# Shaping a minibinder against an Arthrobacter DUF6968 protein

The target is a DUF6968 domain-containing protein from Arthrobacter.

Target sequence: MTDAESPYAFDPSCVIASRSLRTADGGGVTVRLCAPRRMPDAPGDWYCAFRIEGPGVEKPDGYALGIDAVQSLLLATVSIGNRLALTAQPLTFLGGSELGFPRTTEHGTELLL

Starting binder: MSRKLVHKRDDLEIYYDPEEKRVYATWKDKDGRQREVSFPESLIQLDKNGFLTRKSKYPVASELFEYTEDMAKIQNALLR

All structures and outcomes here are computed rather than measured, with each effect drawn from a comparison of predicted interfaces.

## The first helix and its neighbours

The S42L/Y58H mutant is predicted to bind far more weakly than the starting design, our initial reference. The binder's Y58, on helix 1, hydrogen-bonds to target D45 and lies across L65, G66 and I67, while loop residue S42 only grazes target G108. The mutant cannot be placed reliably. Histidine may cover the tyrosine's patch poorly, but the two mutations cannot be separated.

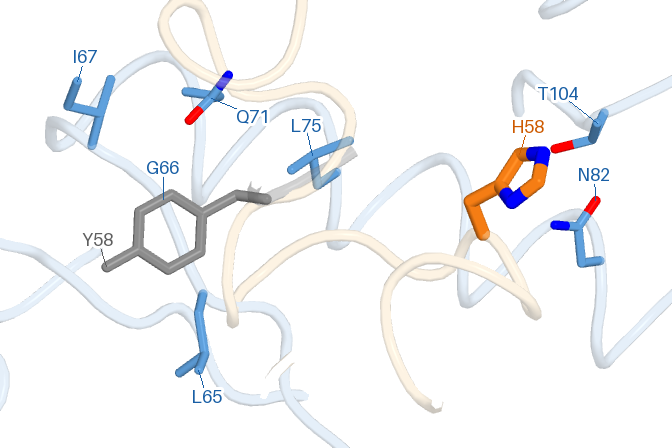
Y58H overlaid on the reference pose, with the old side chain gray, the new one orange, and target residues including L65, G66 and I67 blue. These views use one predicted model apiece and draw its polar contacts as dashes; the text counts only contacts that most of the models share.

Following K55Y, the binder is expected to hold the target far less tightly. K55, on helix 1, makes a backbone hydrogen bond to target Q71. Tyrosine could in principle keep that bond, so the contacts do not explain why the binding mode becomes uncertain.

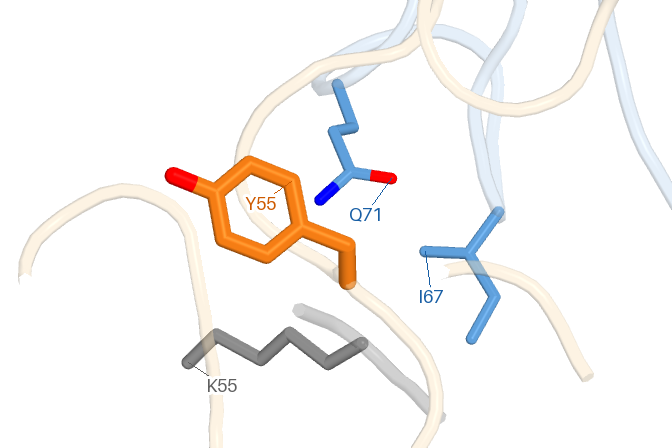
K55Y overlaid on the reference pose beside target I67 and Q71.

The R54Y/Y58W form has a much looser predicted grip and no dependable placement. In the reference, both helix 1 residues converge on target D45, with R54 forming a salt bridge and also touching I67. Removing both the positive charge and the hydroxyl at 58 plausibly leaves that carboxylate without suitable partners.

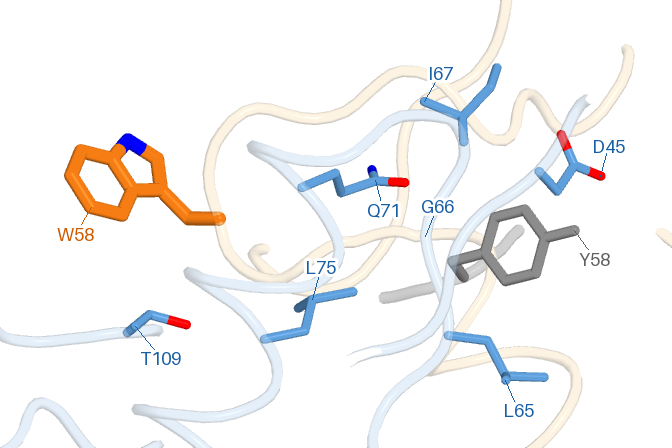
Y58W overlaid on the reference pose near target D45, L65, G66 and I67.

The S42T/Y58F mutant is expected to show far weaker binding, again without a settled pose. Threonine adds just a methyl group to the loop near target G108, and phenylalanine keeps the ring but loses the hydroxyl that bonds to target D45. That bond may matter greatly, although Y58F is not tested alone.

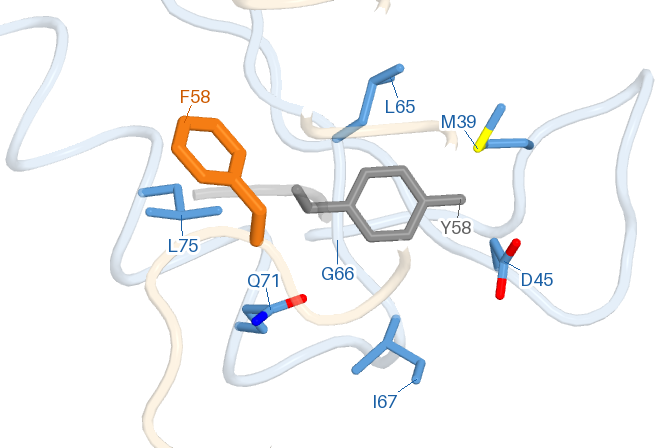
Y58F overlaid on the reference pose near target M39, D45, L65 and I67.

With P40D and R54K, predicted binding is much less tight and the placement is uncertain. The binder's P40, on strand 4, rests against target E106 and G108, where aspartate could meet charge repulsion. Lysine keeps the charge at 54 but may not reproduce arginine's geometry against target D45.

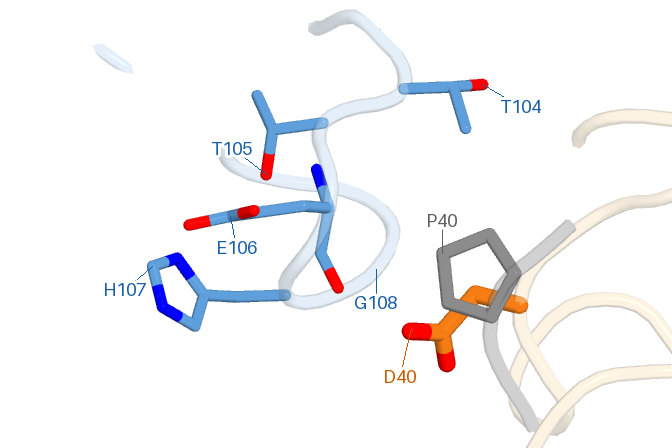
P40D overlaid on the reference pose along target T104 to G108.

The R54T/E63L form is modelled to grip far more weakly, with no trustworthy pose. Threonine cannot form R54's salt bridge to target D45, and leucine cannot supply E63's hydrogen bond to target T104. Helix 1 probably loses two polar anchors at once.

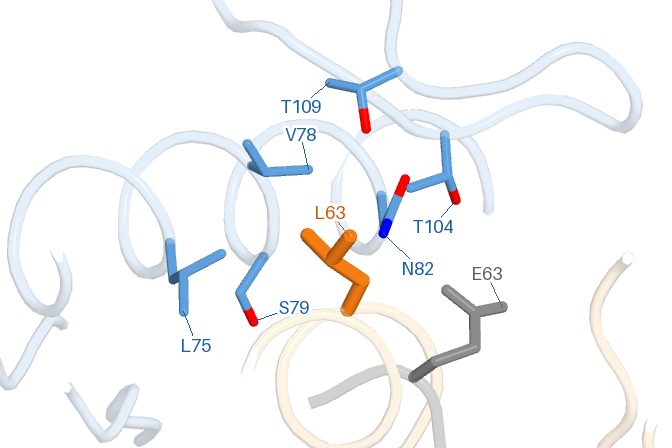
E63L among target L75, V78, N82 and T104.

The K55Y/S62V mutant is predicted to bind more strongly and becomes the reference. Y55 keeps the backbone bond to target Q71 and adds packing against I67 and Q71, while the binder's Y58 now reaches Q71 too. Farther along helix 1, S62 only brushes target A64 and L75, whereas valine settles against L75 and S79. Since K55Y alone fares badly, S62V makes the difference here, perhaps by seating the helix so that the new ring can contribute.

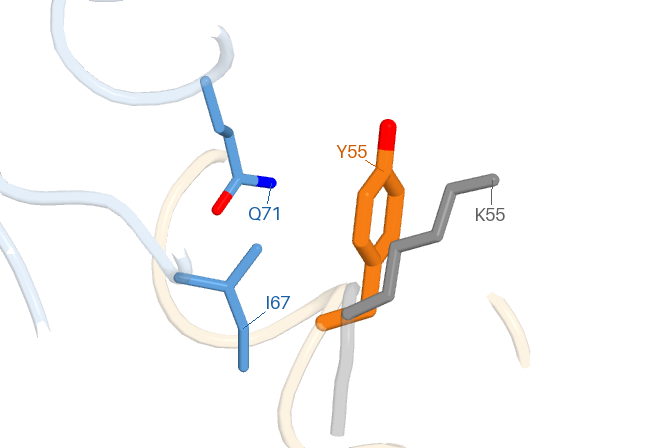
K55Y beside target I67 and Q71.

## The far end of helix 1 and the interface rim

Following R22M and T68I, the binder is expected to bind far less tightly. R22 on strand 3 just skims target E106, as loop residue T68 does target K59. Both become hydrophobic and the pose becomes uncertain, but such marginal contacts do not explain so large an effect.

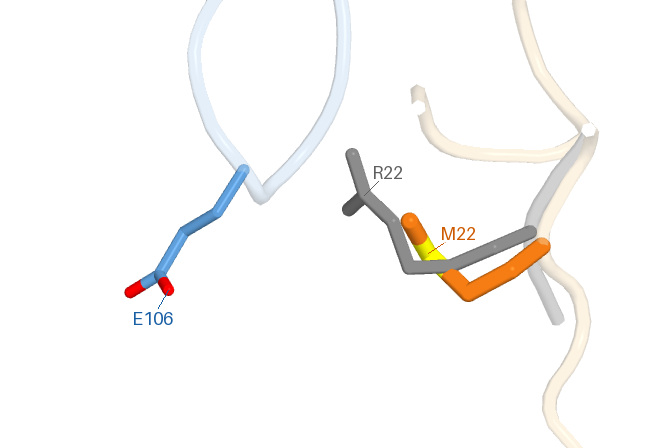
R22M overlaid on the reference pose near target E106.

The P59Q/E66L form has a far tighter predicted grip, and both helix 1 mutations are carried forward. Glutamine touches target L75, as proline does. E66 hydrogen-bonds to target S79 and forms a salt bridge with R83, while leucine instead nestles against N82, R83 and L86. The binder's L43 also gains contact with target G108, and its Q75 bonds to target Y63. Nonpolar packing may suit this patch better than an ion pair, though removing a helical proline could also help.

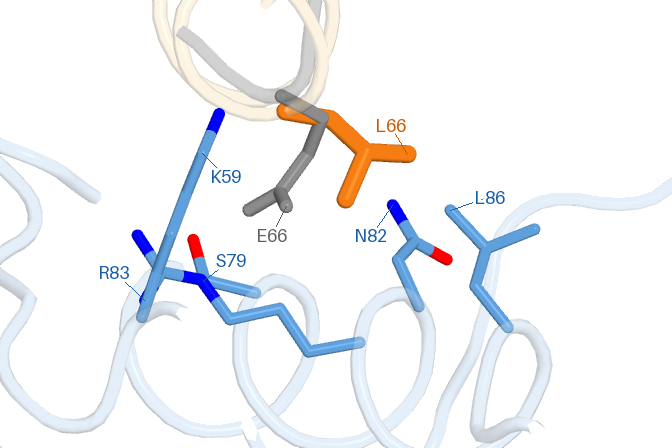
E66L facing target S79, N82, R83 and L86.

The Y58Q/V62K mutant is expected to bind far more weakly than this new reference and cannot be positioned with confidence. Glutamine gives up the ring that spans target L65 to I67 and Q71. Lysine brings a long, charged side chain to valine's place against target L75 and S79, where it may be hard to bury.

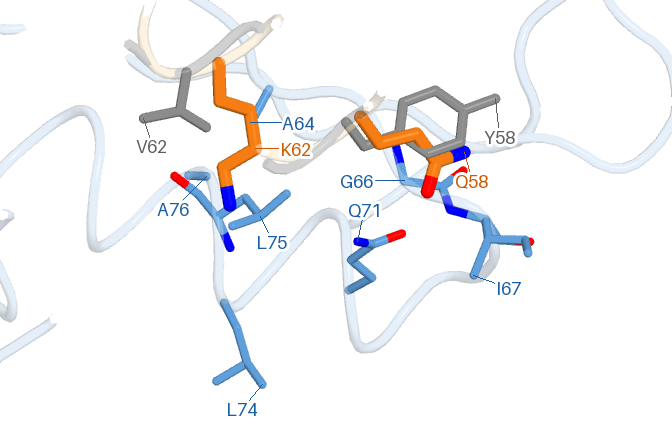
Y58Q and V62K overlaid on the reference pose near target G66, I67, Q71 and L75.

## Strand 4 and the flanking helical contacts

With P40K and F65M, predicted binding is far looser. Lysine trades proline's contact with target E106 for H107 and G108. On helix 1, F65 leans on target Y63, whereas methionine merely grazes S79. The binder's V62 gains target V78, but its L43, Q59 and L66 lose target G108, L75 and R83 respectively, suggesting a wider shift in fit.

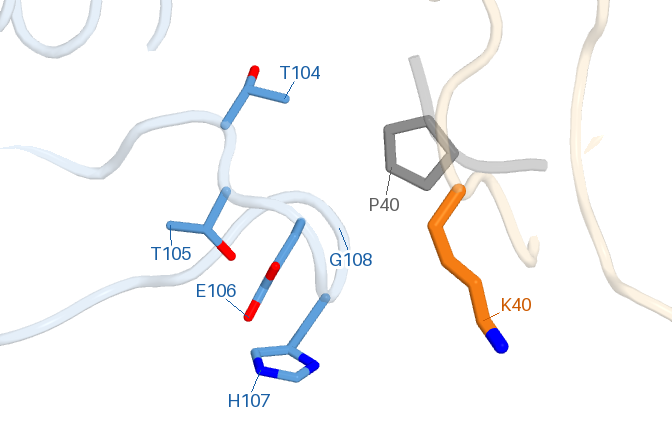
P40K alongside target T104 to G108.

The P40Q/Y55T form is also computed to grip far less tightly. Q40 makes a backbone-to-backbone hydrogen bond with target E106 and touches H107. T55 retains the backbone bond to target Q71 but loses the ring's packing against I67 and Q71, and the binder's L43, Y58 and Q59 shed contacts too. The new bond apparently cannot offset the lost packing.

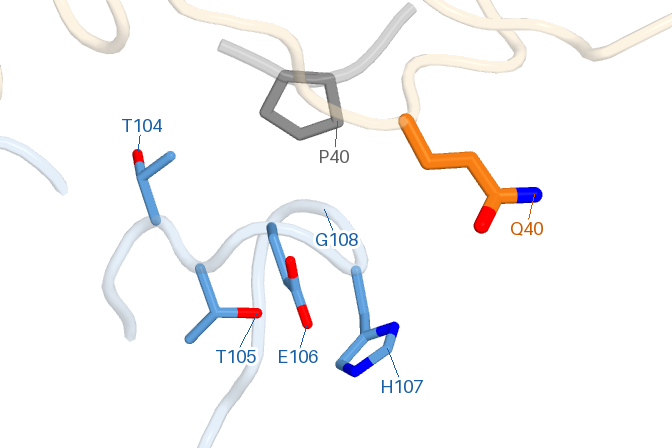
P40Q near target E106, H107 and G108.

The F65Y/M71W mutant is predicted to show weaker binding. Y65 meets target M1 and R83 instead of Y63. On helix 2, M71 sits against target M1, D3 and Y63, but tryptophan hardly reaches M1 and Y63. The binder's L66 loses target R83 and L86, and its Q75 loses a hydrogen bond to target Y8, so the added bulk seems to disturb its neighbours.

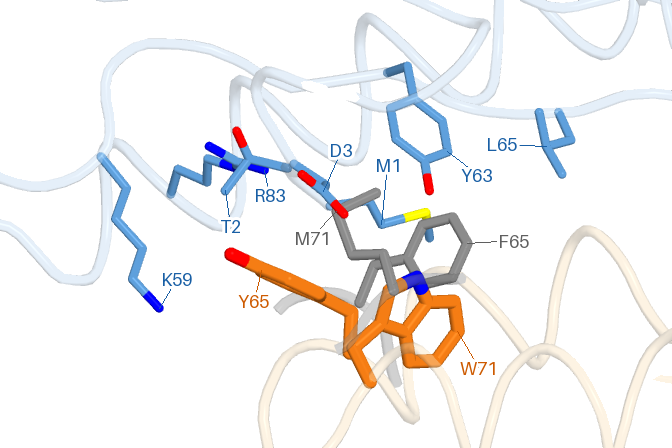
F65Y and M71W among target M1, D3, Y63 and R83.

## The central face of helix 1

Following R54I and V62K, the binder is expected to hold on far less tightly, with no reliable pose. Isoleucine removes the salt bridge to target D45, and lysine again replaces a compact contact with target L75 and S79. Either could be responsible.

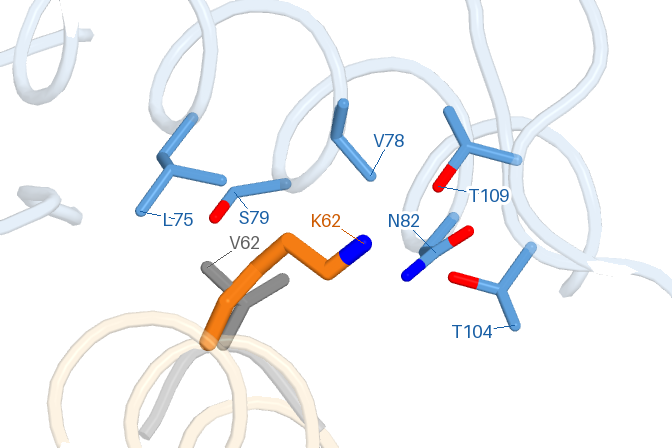
V62K overlaid on the reference pose near target L75, V78, S79 and N82.

The S42D/E63D form has a much weaker modelled grip. D42 stays peripheral, brushing target H107, while D63 bonds to target N82 as well as T104 but loses glutamate's packing against T104. The binder's P40 and V62 gain contacts, while L43 and Q59 lose target G108 and L75. These exchanges do not clearly account for the size of the drop.

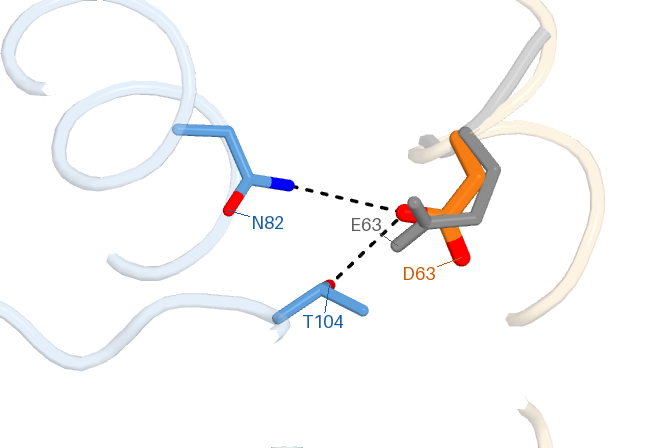
E63D beside target N82 and T104.

The V62N mutant is predicted to bind more strongly and is kept. Asparagine gives up valine's contact with target S79, but stays against L75 and adds a hydrogen bond to its backbone. That bond plausibly outweighs the loss of the binder's Q59 contact with target L75 and its Q75 bond to target Y63.

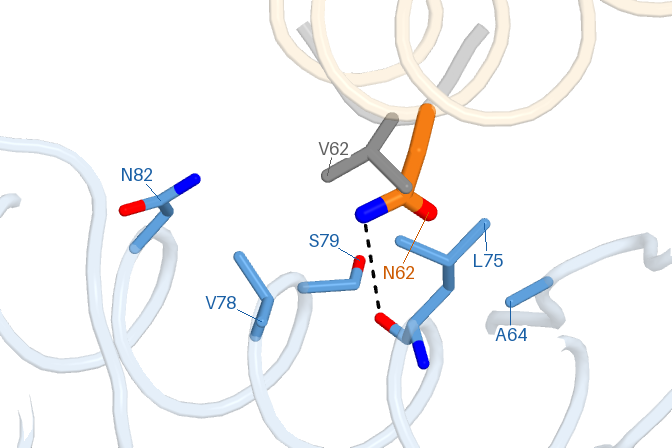
V62N among target A64, L75, V78 and S79.

## What this target wants from a binder

The best design carries K55Y, P59Q, S62N and E66L, and is predicted to bind far better than the start.

Final binder: MSRKLVHKRDDLEIYYDPEEKRVYATWKDKDGRQREVSFPESLIQLDKNGFLTRYSKYQVANELFLYTEDMAKIQNALLR

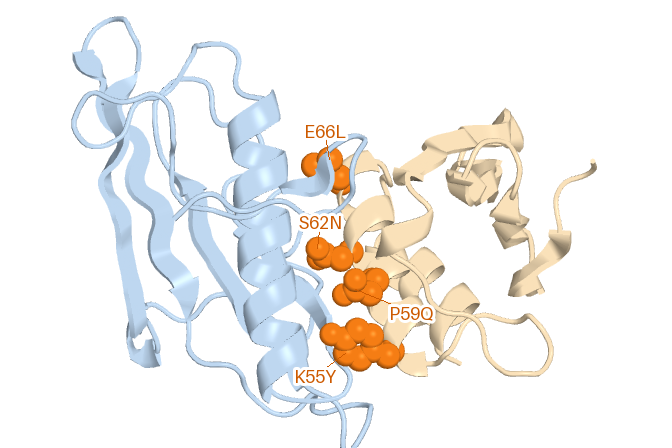
The final complex, with the target pale blue, the binder pale orange and the side chains that differ from the start as orange spheres.

The predictions favor an interface carried by binder helix 1. At one end, arginine at 54 and tyrosine at 58 pair with target D45, and tyrosine at 55 covers target I67 and Q71, given a suitable residue at 62. That position favors a compact side chain against target L75, ideally asparagine, which can also bond to the backbone. Farther along, the preferred set is glutamate at 63 for target T104, phenylalanine at 65 for target Y63 and L65, and leucine at 66 for target N82, R83 and L86, whose benefit is seen only together with glutamine at 59.

Around that helix, the binder's P40 and L43 meet the target's T104 to G108 stretch, M71 touches target Y63, and Q75 bonds to target Y8. The predictions argue against replacing binder P40, R54, Y58 or E63, putting lysine at 62, or enlarging 65 and 71 together. Each of those cautions rests on paired mutations, so none is established for a single position.